Researcher: What is the target?

Modeller: It is a globin domain-containing protein from a Xanthomonadales bacterium, possibly just one domain of it. The site is a mostly helical surface with a little adjoining loop. Every structure and binding effect here is a model prediction, with no experimental measurement behind it.

Researcher: The target sequence is: MQIIQREIVRSSFAEMTPSTSALAQAFYQELFALDPGVHRLFVTDPHLQREKLLQMIGTAVDLLEDPERLKSLLQQLGRRHVGYGVRQSHYLLVGLALARSLERVLGDRCTAEVKQAWMRFCRLITRNMIAGAADLTAAA

Our starting minibinder, of 66 residues, is: MSDYEADILSREGDEIKVVVLSEKFWAAVKFNLKTGEYKQSKISEVDLSKEEILKKVLKAVLKKLQ

Folding the sequences together gives this model.
């Protein structure tokens, strides 16, 4: 990601910090609208899982300046989720749900530049999580 | 090169739902495997690059289902 796009992601995420509960709620609404069957992957407290998702996103945002650590973290998370029955399509679905929820929460502040920077960030996340998941089958 | 990421979410007969992520659009797309027609779950602007990506996705998905 370009330097300007990393800054756009950091600043727009910081703008959402007072509304992180709204982002989490919108995310799960969008996710379940796209695929109602995904409920099976959320066996723990959904409220707790919303907080964990936001913490993971915040950690990934903080690591934008350390791409080796970011890559390592995301691939580790991808490996762990294989055991939960998470498929490659689920990582893409989460990325789509996140993008749609950002549009809802940011409203007019979700300019074309903001959307494109977040699209690149979400693709970086999903690519690395998928790579970590694929690595598990090779390492068996 | 990798202009997109895509994968099959579900299949019902001749219709499949595919999630597509690219720099220019993100969508859940239903393809009809017999006609090649598609319908997005989110309205997006018509764009030649979007159509080109969707054609590539359909071709790749058809090969994967064989």

Each candidate makes replacements in the parent, the best binder so far. What comes of Glu5→Tyr and Val19→Met, in the first and second strands?

Modeller: The starting binder has no reliable placement on the target, so neither old residue has known contacts. This candidate is inferior by the score, and it too finds no settled position.

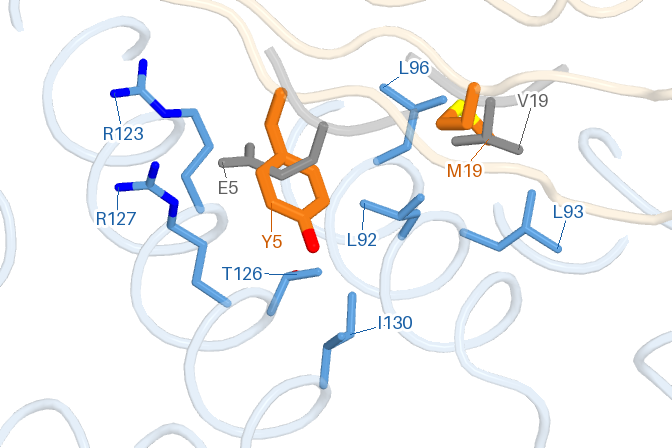
Glu5→Tyr and Val19→Met near the target's Leu92, Leu96 and Arg127, with old side chains gray, new ones orange and target residues blue. Dashes in these pictures mark polar contacts in a single prediction; the text follows the consensus of the predictions, so the two can differ.

Researcher: What about Ser2→Trp in a loop, with Asp7→Tyr and Lys42→Asn in strands?

Modeller: The old contacts are again unknown. By the model, it is less likely to bind. Even with added aromatic surface, its placement stays uncertain.

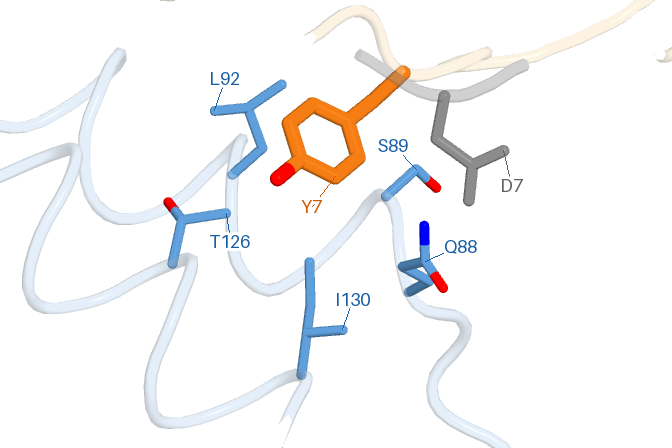
Asp7→Tyr with the target's Gln88, Ser89 and Leu92.

Researcher: And Glu5→Arg and Leu9→Glu in the first strand, plus Ser22→Glu in a loop?

Modeller: Against the same unplaced parent, it is inferior by the score. The rearranged charges yield no dependable interface to interpret.

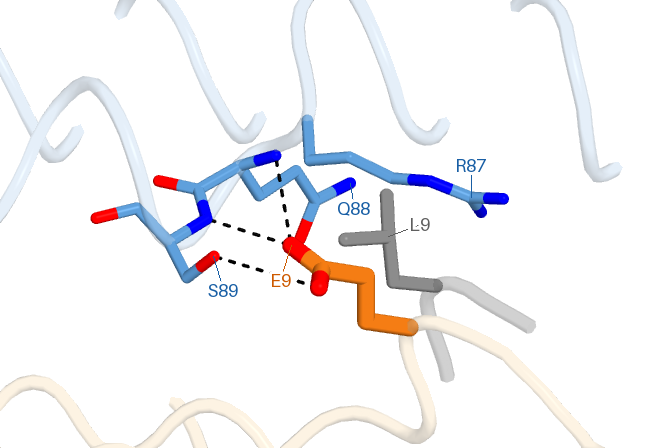
Leu9→Glu with the target's Arg87, Gln88 and Ser89, the old binder overlaid on the new pose.

Researcher: How does Lys17→Ile, in the second strand, fare with Ser22→Ala?

Modeller: Neither polar original has an established partner. The model makes this greasier candidate less likely to bind, with no trustworthy contacts to say why.

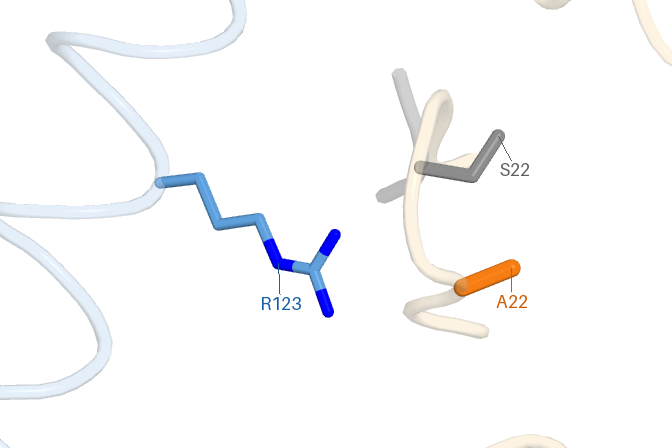
Ser22→Ala with the target's Arg123.

Researcher: Suppose we take Leu9→Lys with the loop replacements Ser22→Asp and Glu23→Met?

Modeller: What the originals touch is unknown. By the score the result is inferior, and its position remains unresolved.

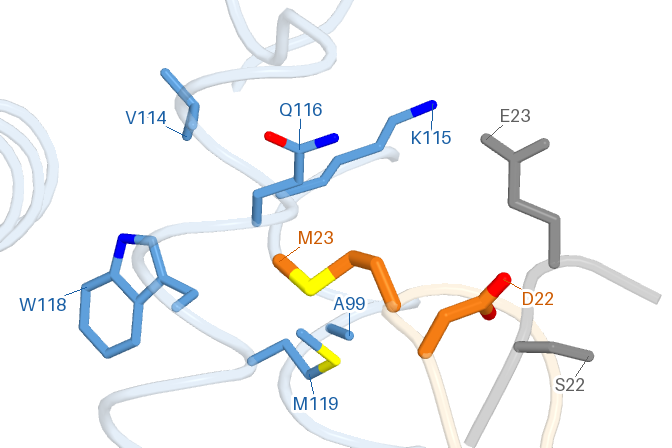
Glu23→Met and Ser22→Asp with the target's Lys115, Gln116 and Met119, the old binder overlaid on the new pose.

Researcher: What about Ala6→Ile in the first strand, with Ser22→Asn and Glu23→Ile?

Modeller: These also start without defined contacts. The candidate is less likely to bind, by the model, and cannot be placed reliably. The starting design remains the parent.

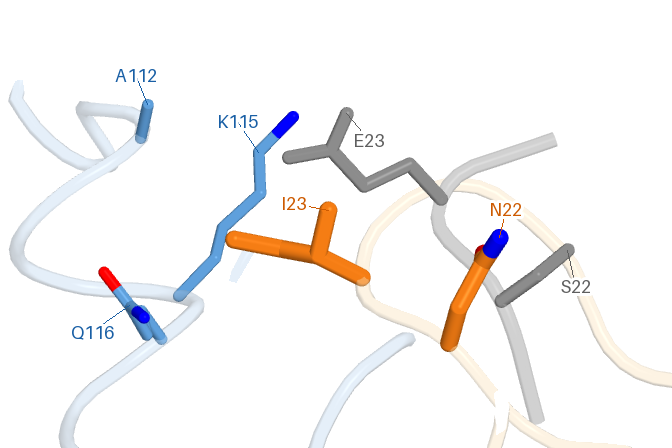
Glu23→Ile and Ser22→Asn with the target's Ala112, Lys115 and Gln116, the old binder overlaid on the new pose.

Researcher: What happens with Asp3→Glu and Gln40→Asp in loops, and Glu45→Ser in the fifth strand?

Modeller: None of the originals has an established partner. This candidate is superior by the score and becomes the parent, now with a credible pose. Binder Glu3 forms a backbone hydrogen bond with the target's Arg123, and binder Ser45 forms one with the target's Lys115, while Asp40 makes no lasting contact. Backbone bonds say little about side-chain preference, and no single replacement can take the credit.

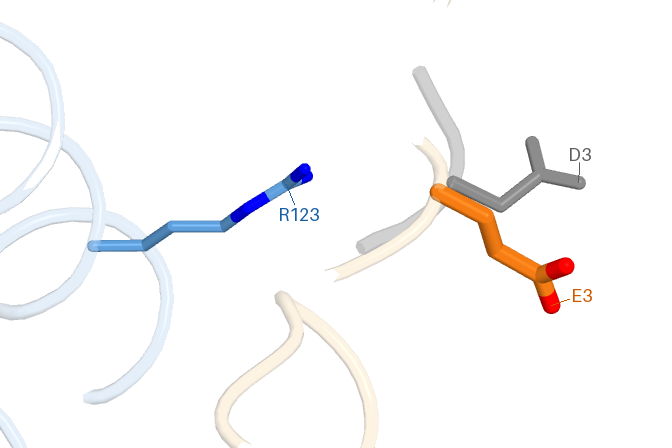
Asp3→Glu with the target's Arg123.

Researcher: How about shortening the acids, with Glu5→Asp and Glu23→Asp?

Modeller: Glu5 lies against the target's Arg123 and Arg127, forming salt bridges with both. Glu23 rests on the target's Arg120 and pairs with it and Arg123. By the model, the candidate is more likely to bind, so both replacements carry forward.

The aspartates keep those salt bridges. Binder Leu9 gains a backbone hydrogen bond to the target's Arg87 and contact with its Ser89, and binder Leu21 reaches the target's Leu96, though Glu3 loses its bond. Shorter acids may let the sheet sit more snugly while keeping the charge pairing.

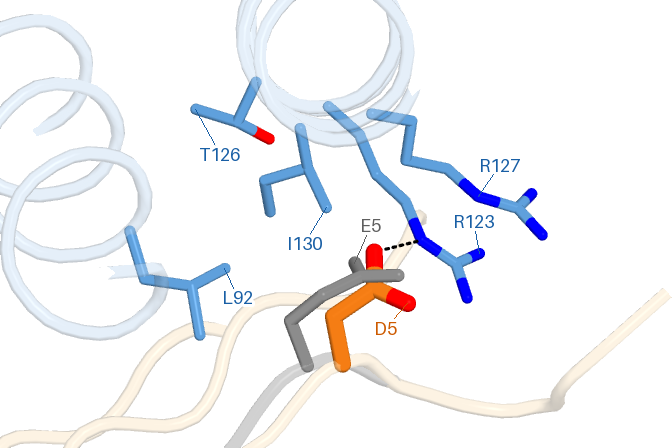
Glu5→Asp with the target's Leu92, Arg123 and Arg127.

Researcher: What do Glu3→Ala, Ile8→Trp and Leu9→Asn do?

Modeller: Glu3 only grazes the target's Arg123, and Ile8 its Ser89. Leu9 sits against the target's Ser89 and Leu93 and has that bond to Arg87. The candidate is far inferior by the score. Ala3 gains a backbone bond to Arg123 and Trp8 remains marginal, but Asn9 keeps only the Leu93 contact. A polar amide probably suits that hydrophobic neighbour poorly, although its effect is not isolated.

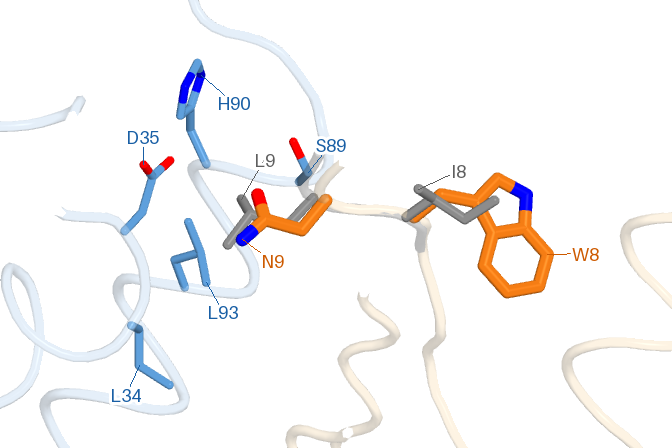
Leu9→Asn and Ile8→Trp with the target's Ser89, His90 and Leu93.

Researcher: And Glu3→Asp together with Asp5→Met?

Modeller: Glu3 is peripheral, while Asp5 pairs with the target's Arg123 and Arg127. The model finds this much less likely to bind. Met5 nestles against the target's Leu92, Thr126 and Arg127 but cannot form salt bridges. Asp3 gains a backbone bond to Arg123 as binder Ser2 loses one, and packing shifts elsewhere. The added hydrophobic contact apparently cannot make up for the missing charge.

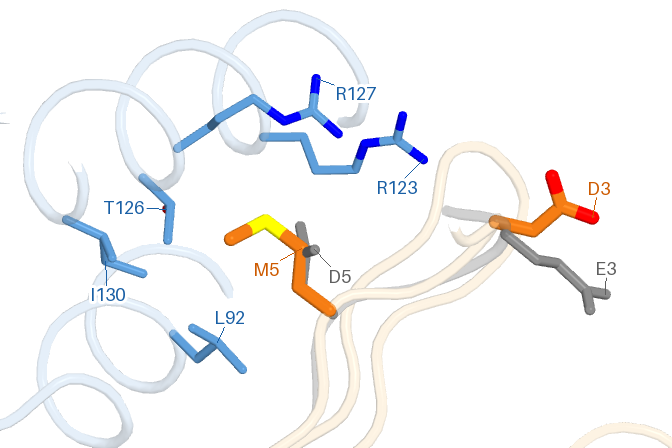
Asp5→Met and Glu3→Asp with the target's Arg123, Thr126 and Arg127.

Researcher: What about Asp5→Glu with Lys24→Gln?

Modeller: Asp5 holds those same arginines, and Lys24, in a loop, just brushes the target's Gln116 and Met119. By the score, this one is inferior. Glu5 keeps the salt bridges and Gln24 hardly touches anything, but binder Leu9 loses its bond to the target's Arg87, and binder Leu21 leaves the target's Cys122. The longer acid may nudge the first strand out of position.

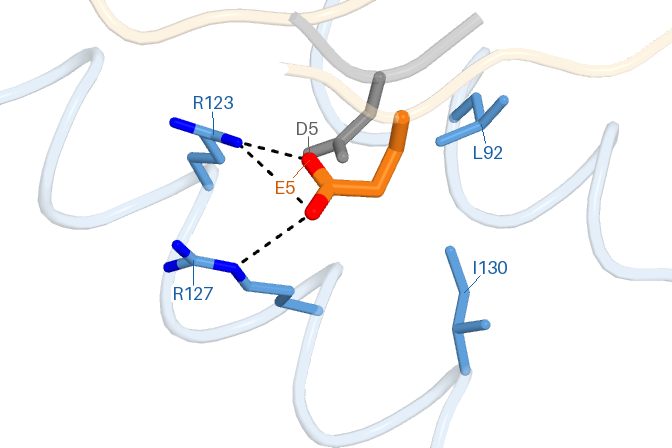
Asp5→Glu with the target's Leu92, Arg123 and Arg127.

Researcher: And if Glu3→Asp, Asp5→Glu and Asp23→Glu come together?

Modeller: Glu3 skims the target's Arg123, Asp5 pairs with Arg123 and Arg127, and Asp23 with Arg120 and Arg123. This candidate is less likely to bind, by the model. Asp3 gains a backbone bond to Arg123 and Glu23 preserves the old contacts, but Glu5 has no salt bridge to Arg127. Binder Leu9 again loses its Arg87 bond, a pattern suggesting that length matters at position 5 as well as charge.

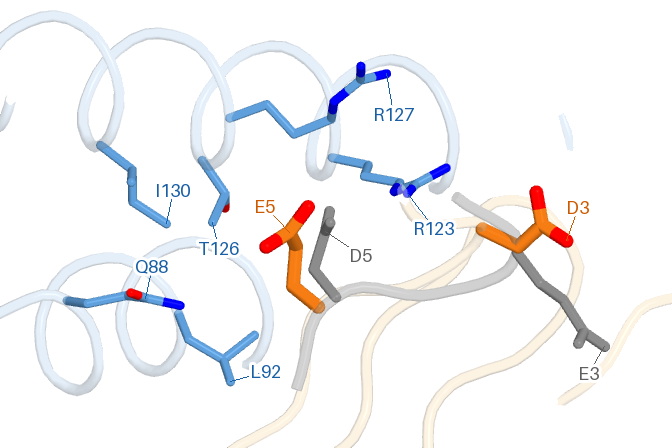
Asp5→Glu and Glu3→Asp with the target's Leu92, Arg123 and Arg127.

Researcher: What comes of Lys24→Asn with Ala28→Phe, in the third strand?

Modeller: Lys24 makes only glancing contact, and little Ala28 scarcely reaches the target's Leu34 and Leu96. The candidate is superior by the score and becomes the parent.

Asn24 stays peripheral, whereas Phe28 packs against the target's Leu34 and Leu93. Binder Asp7, Lys42 and Val46 gain contacts with the target's Gln88, Leu34 and Lys115 respectively, while binder Leu21 leaves the target's Leu96 and Cys122. The ring plausibly fills hydrophobic space that alanine leaves empty, though neither replacement is tested alone.

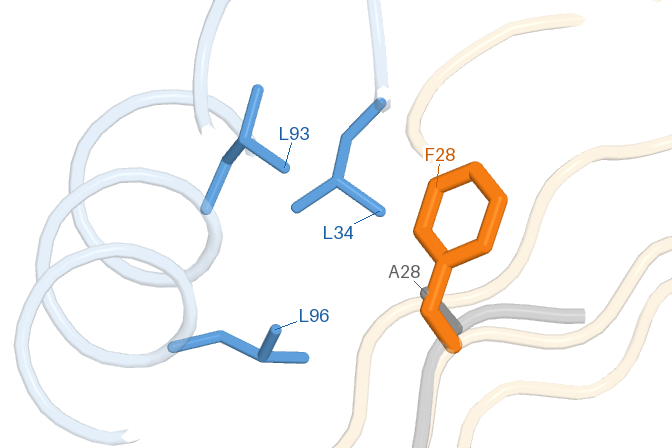
Ala28→Phe with the target's Leu34, Leu93 and Leu96.

Researcher: How do Leu9→Arg and Lys17→Gln fare?

Modeller: Leu9 now rests on the target's Asp35, Ser89 and Leu93 and bonds to Arg87, while Lys17 is just within reach of its Leu34 and Pro36. By the model, the candidate is far less likely to bind. Arg9 gains a salt bridge to Asp35 but gives up Ser89 and Arg87, and Gln17 has no stable contact. Binder Asp7, Phe28 and Lys42 also lose contacts. As with asparagine, a polar residue at position 9 seems to disturb a fit that leucine supports.

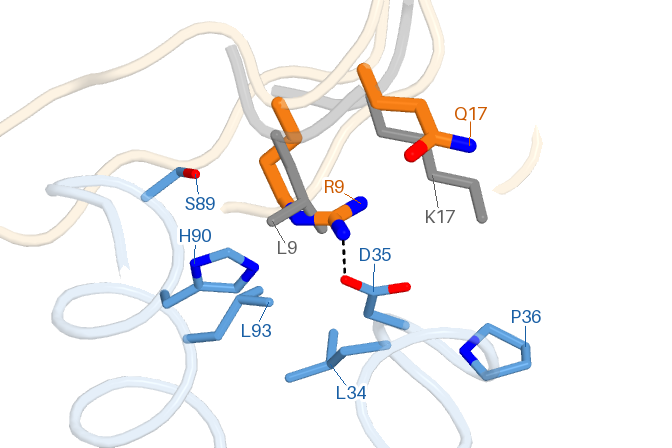
Leu9→Arg and Lys17→Gln with the target's Asp35, Pro36, Ser89 and Leu93.

Researcher: What about Glu3→Ser, Leu21→Val and Lys42→Arg?

Modeller: Glu3 is still marginal. Leu21, in the second strand, covers the target's Gly95 and Arg123, and Lys42 lies along its Leu34 and Arg100. The result is much inferior by the score.

Ser3 gains a backbone bond to Arg123, Val21 touches the target's Leu92 instead, and Arg42 brings its positive charge close to Arg100. Binder Trp26 gains contacts, while Asp5, Asp7 and Leu9 lose some. Charge repulsion and valine's shorter reach could both contribute.

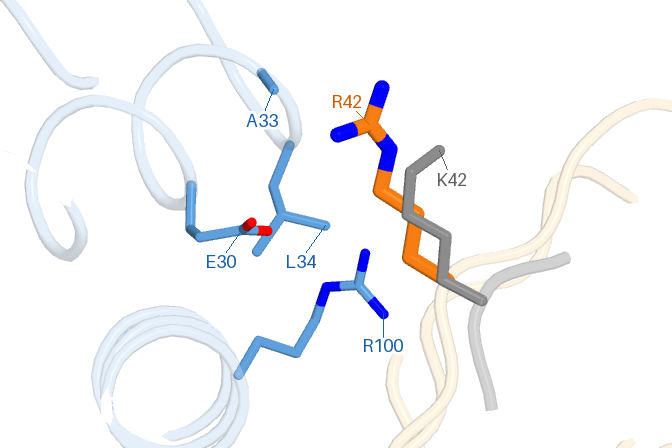
Lys42→Arg with the target's Leu34 and Arg100.

Researcher: And Asp5→Ala with Asn24→Phe?

Modeller: Asp5 touches the target's Leu92 and pairs with Arg123 and Arg127, while Asn24 skims its Gln116 and Met119. The model rates this far less likely to bind. Ala5 retains only Leu92, Phe24 finds no real packing, and binder Ser2, Asp7 and Leu9 lose contacts. Together with the methionine result, this suggests the acid anchors the first strand.

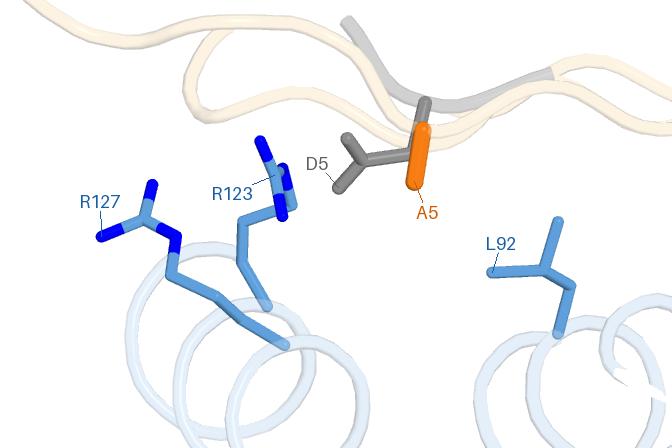
Asp5→Ala with the target's Leu92, Arg123 and Arg127.

Researcher: Which design is best overall?

Modeller: It is the parent carrying Asp3→Glu, Glu5→Asp, Glu23→Asp, Lys24→Asn, Ala28→Phe, Gln40→Asp and Glu45→Ser. It is far superior to the start by the score, and its predicted interface is confident.

Its sequence is: MSEYDADILSREGDEIKVVVLSDNFWAFVKFNLKTGEYKDSKISSVDLSKEEILKKVLKAVLKKLQ

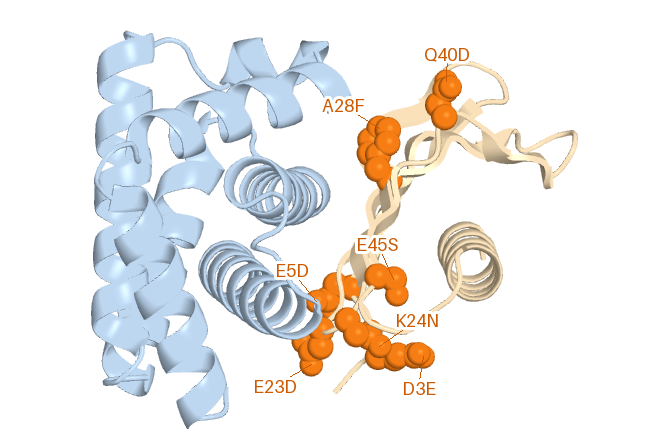
The whole final complex, with the target pale blue, the binder pale orange and side chains that differ from the start as orange spheres.

Researcher: What does this target want from a binder?

Modeller: The predictions favor short acids facing its arginines: binder Asp5 against Arg123 and Arg127, and binder Asp23 against Arg120 and Arg123. They also favor hydrophobic cover from binder Leu9, Val19, Leu21, Trp26 and Phe28 over the target's Leu34, Leu92, Leu93, Gly95, Leu96 and Met119.

Hydrogen bonds complete the modelled interface, from binder Asp7 to the target's Gln88 and Ser89, from binder Trp26 to the target's Glu103, and from binder Ser44 to the target's Glu103 and Lys115. Binder positions 3 and 24 contribute little direct contact.

Since the replacements come in groups, the cautions are inferences. The predictions favor avoiding a neutral or longer side chain at binder position 5, a polar one at 9 and, more tentatively, a smaller one at 21 or an arginine at 42 beside the target's Arg100.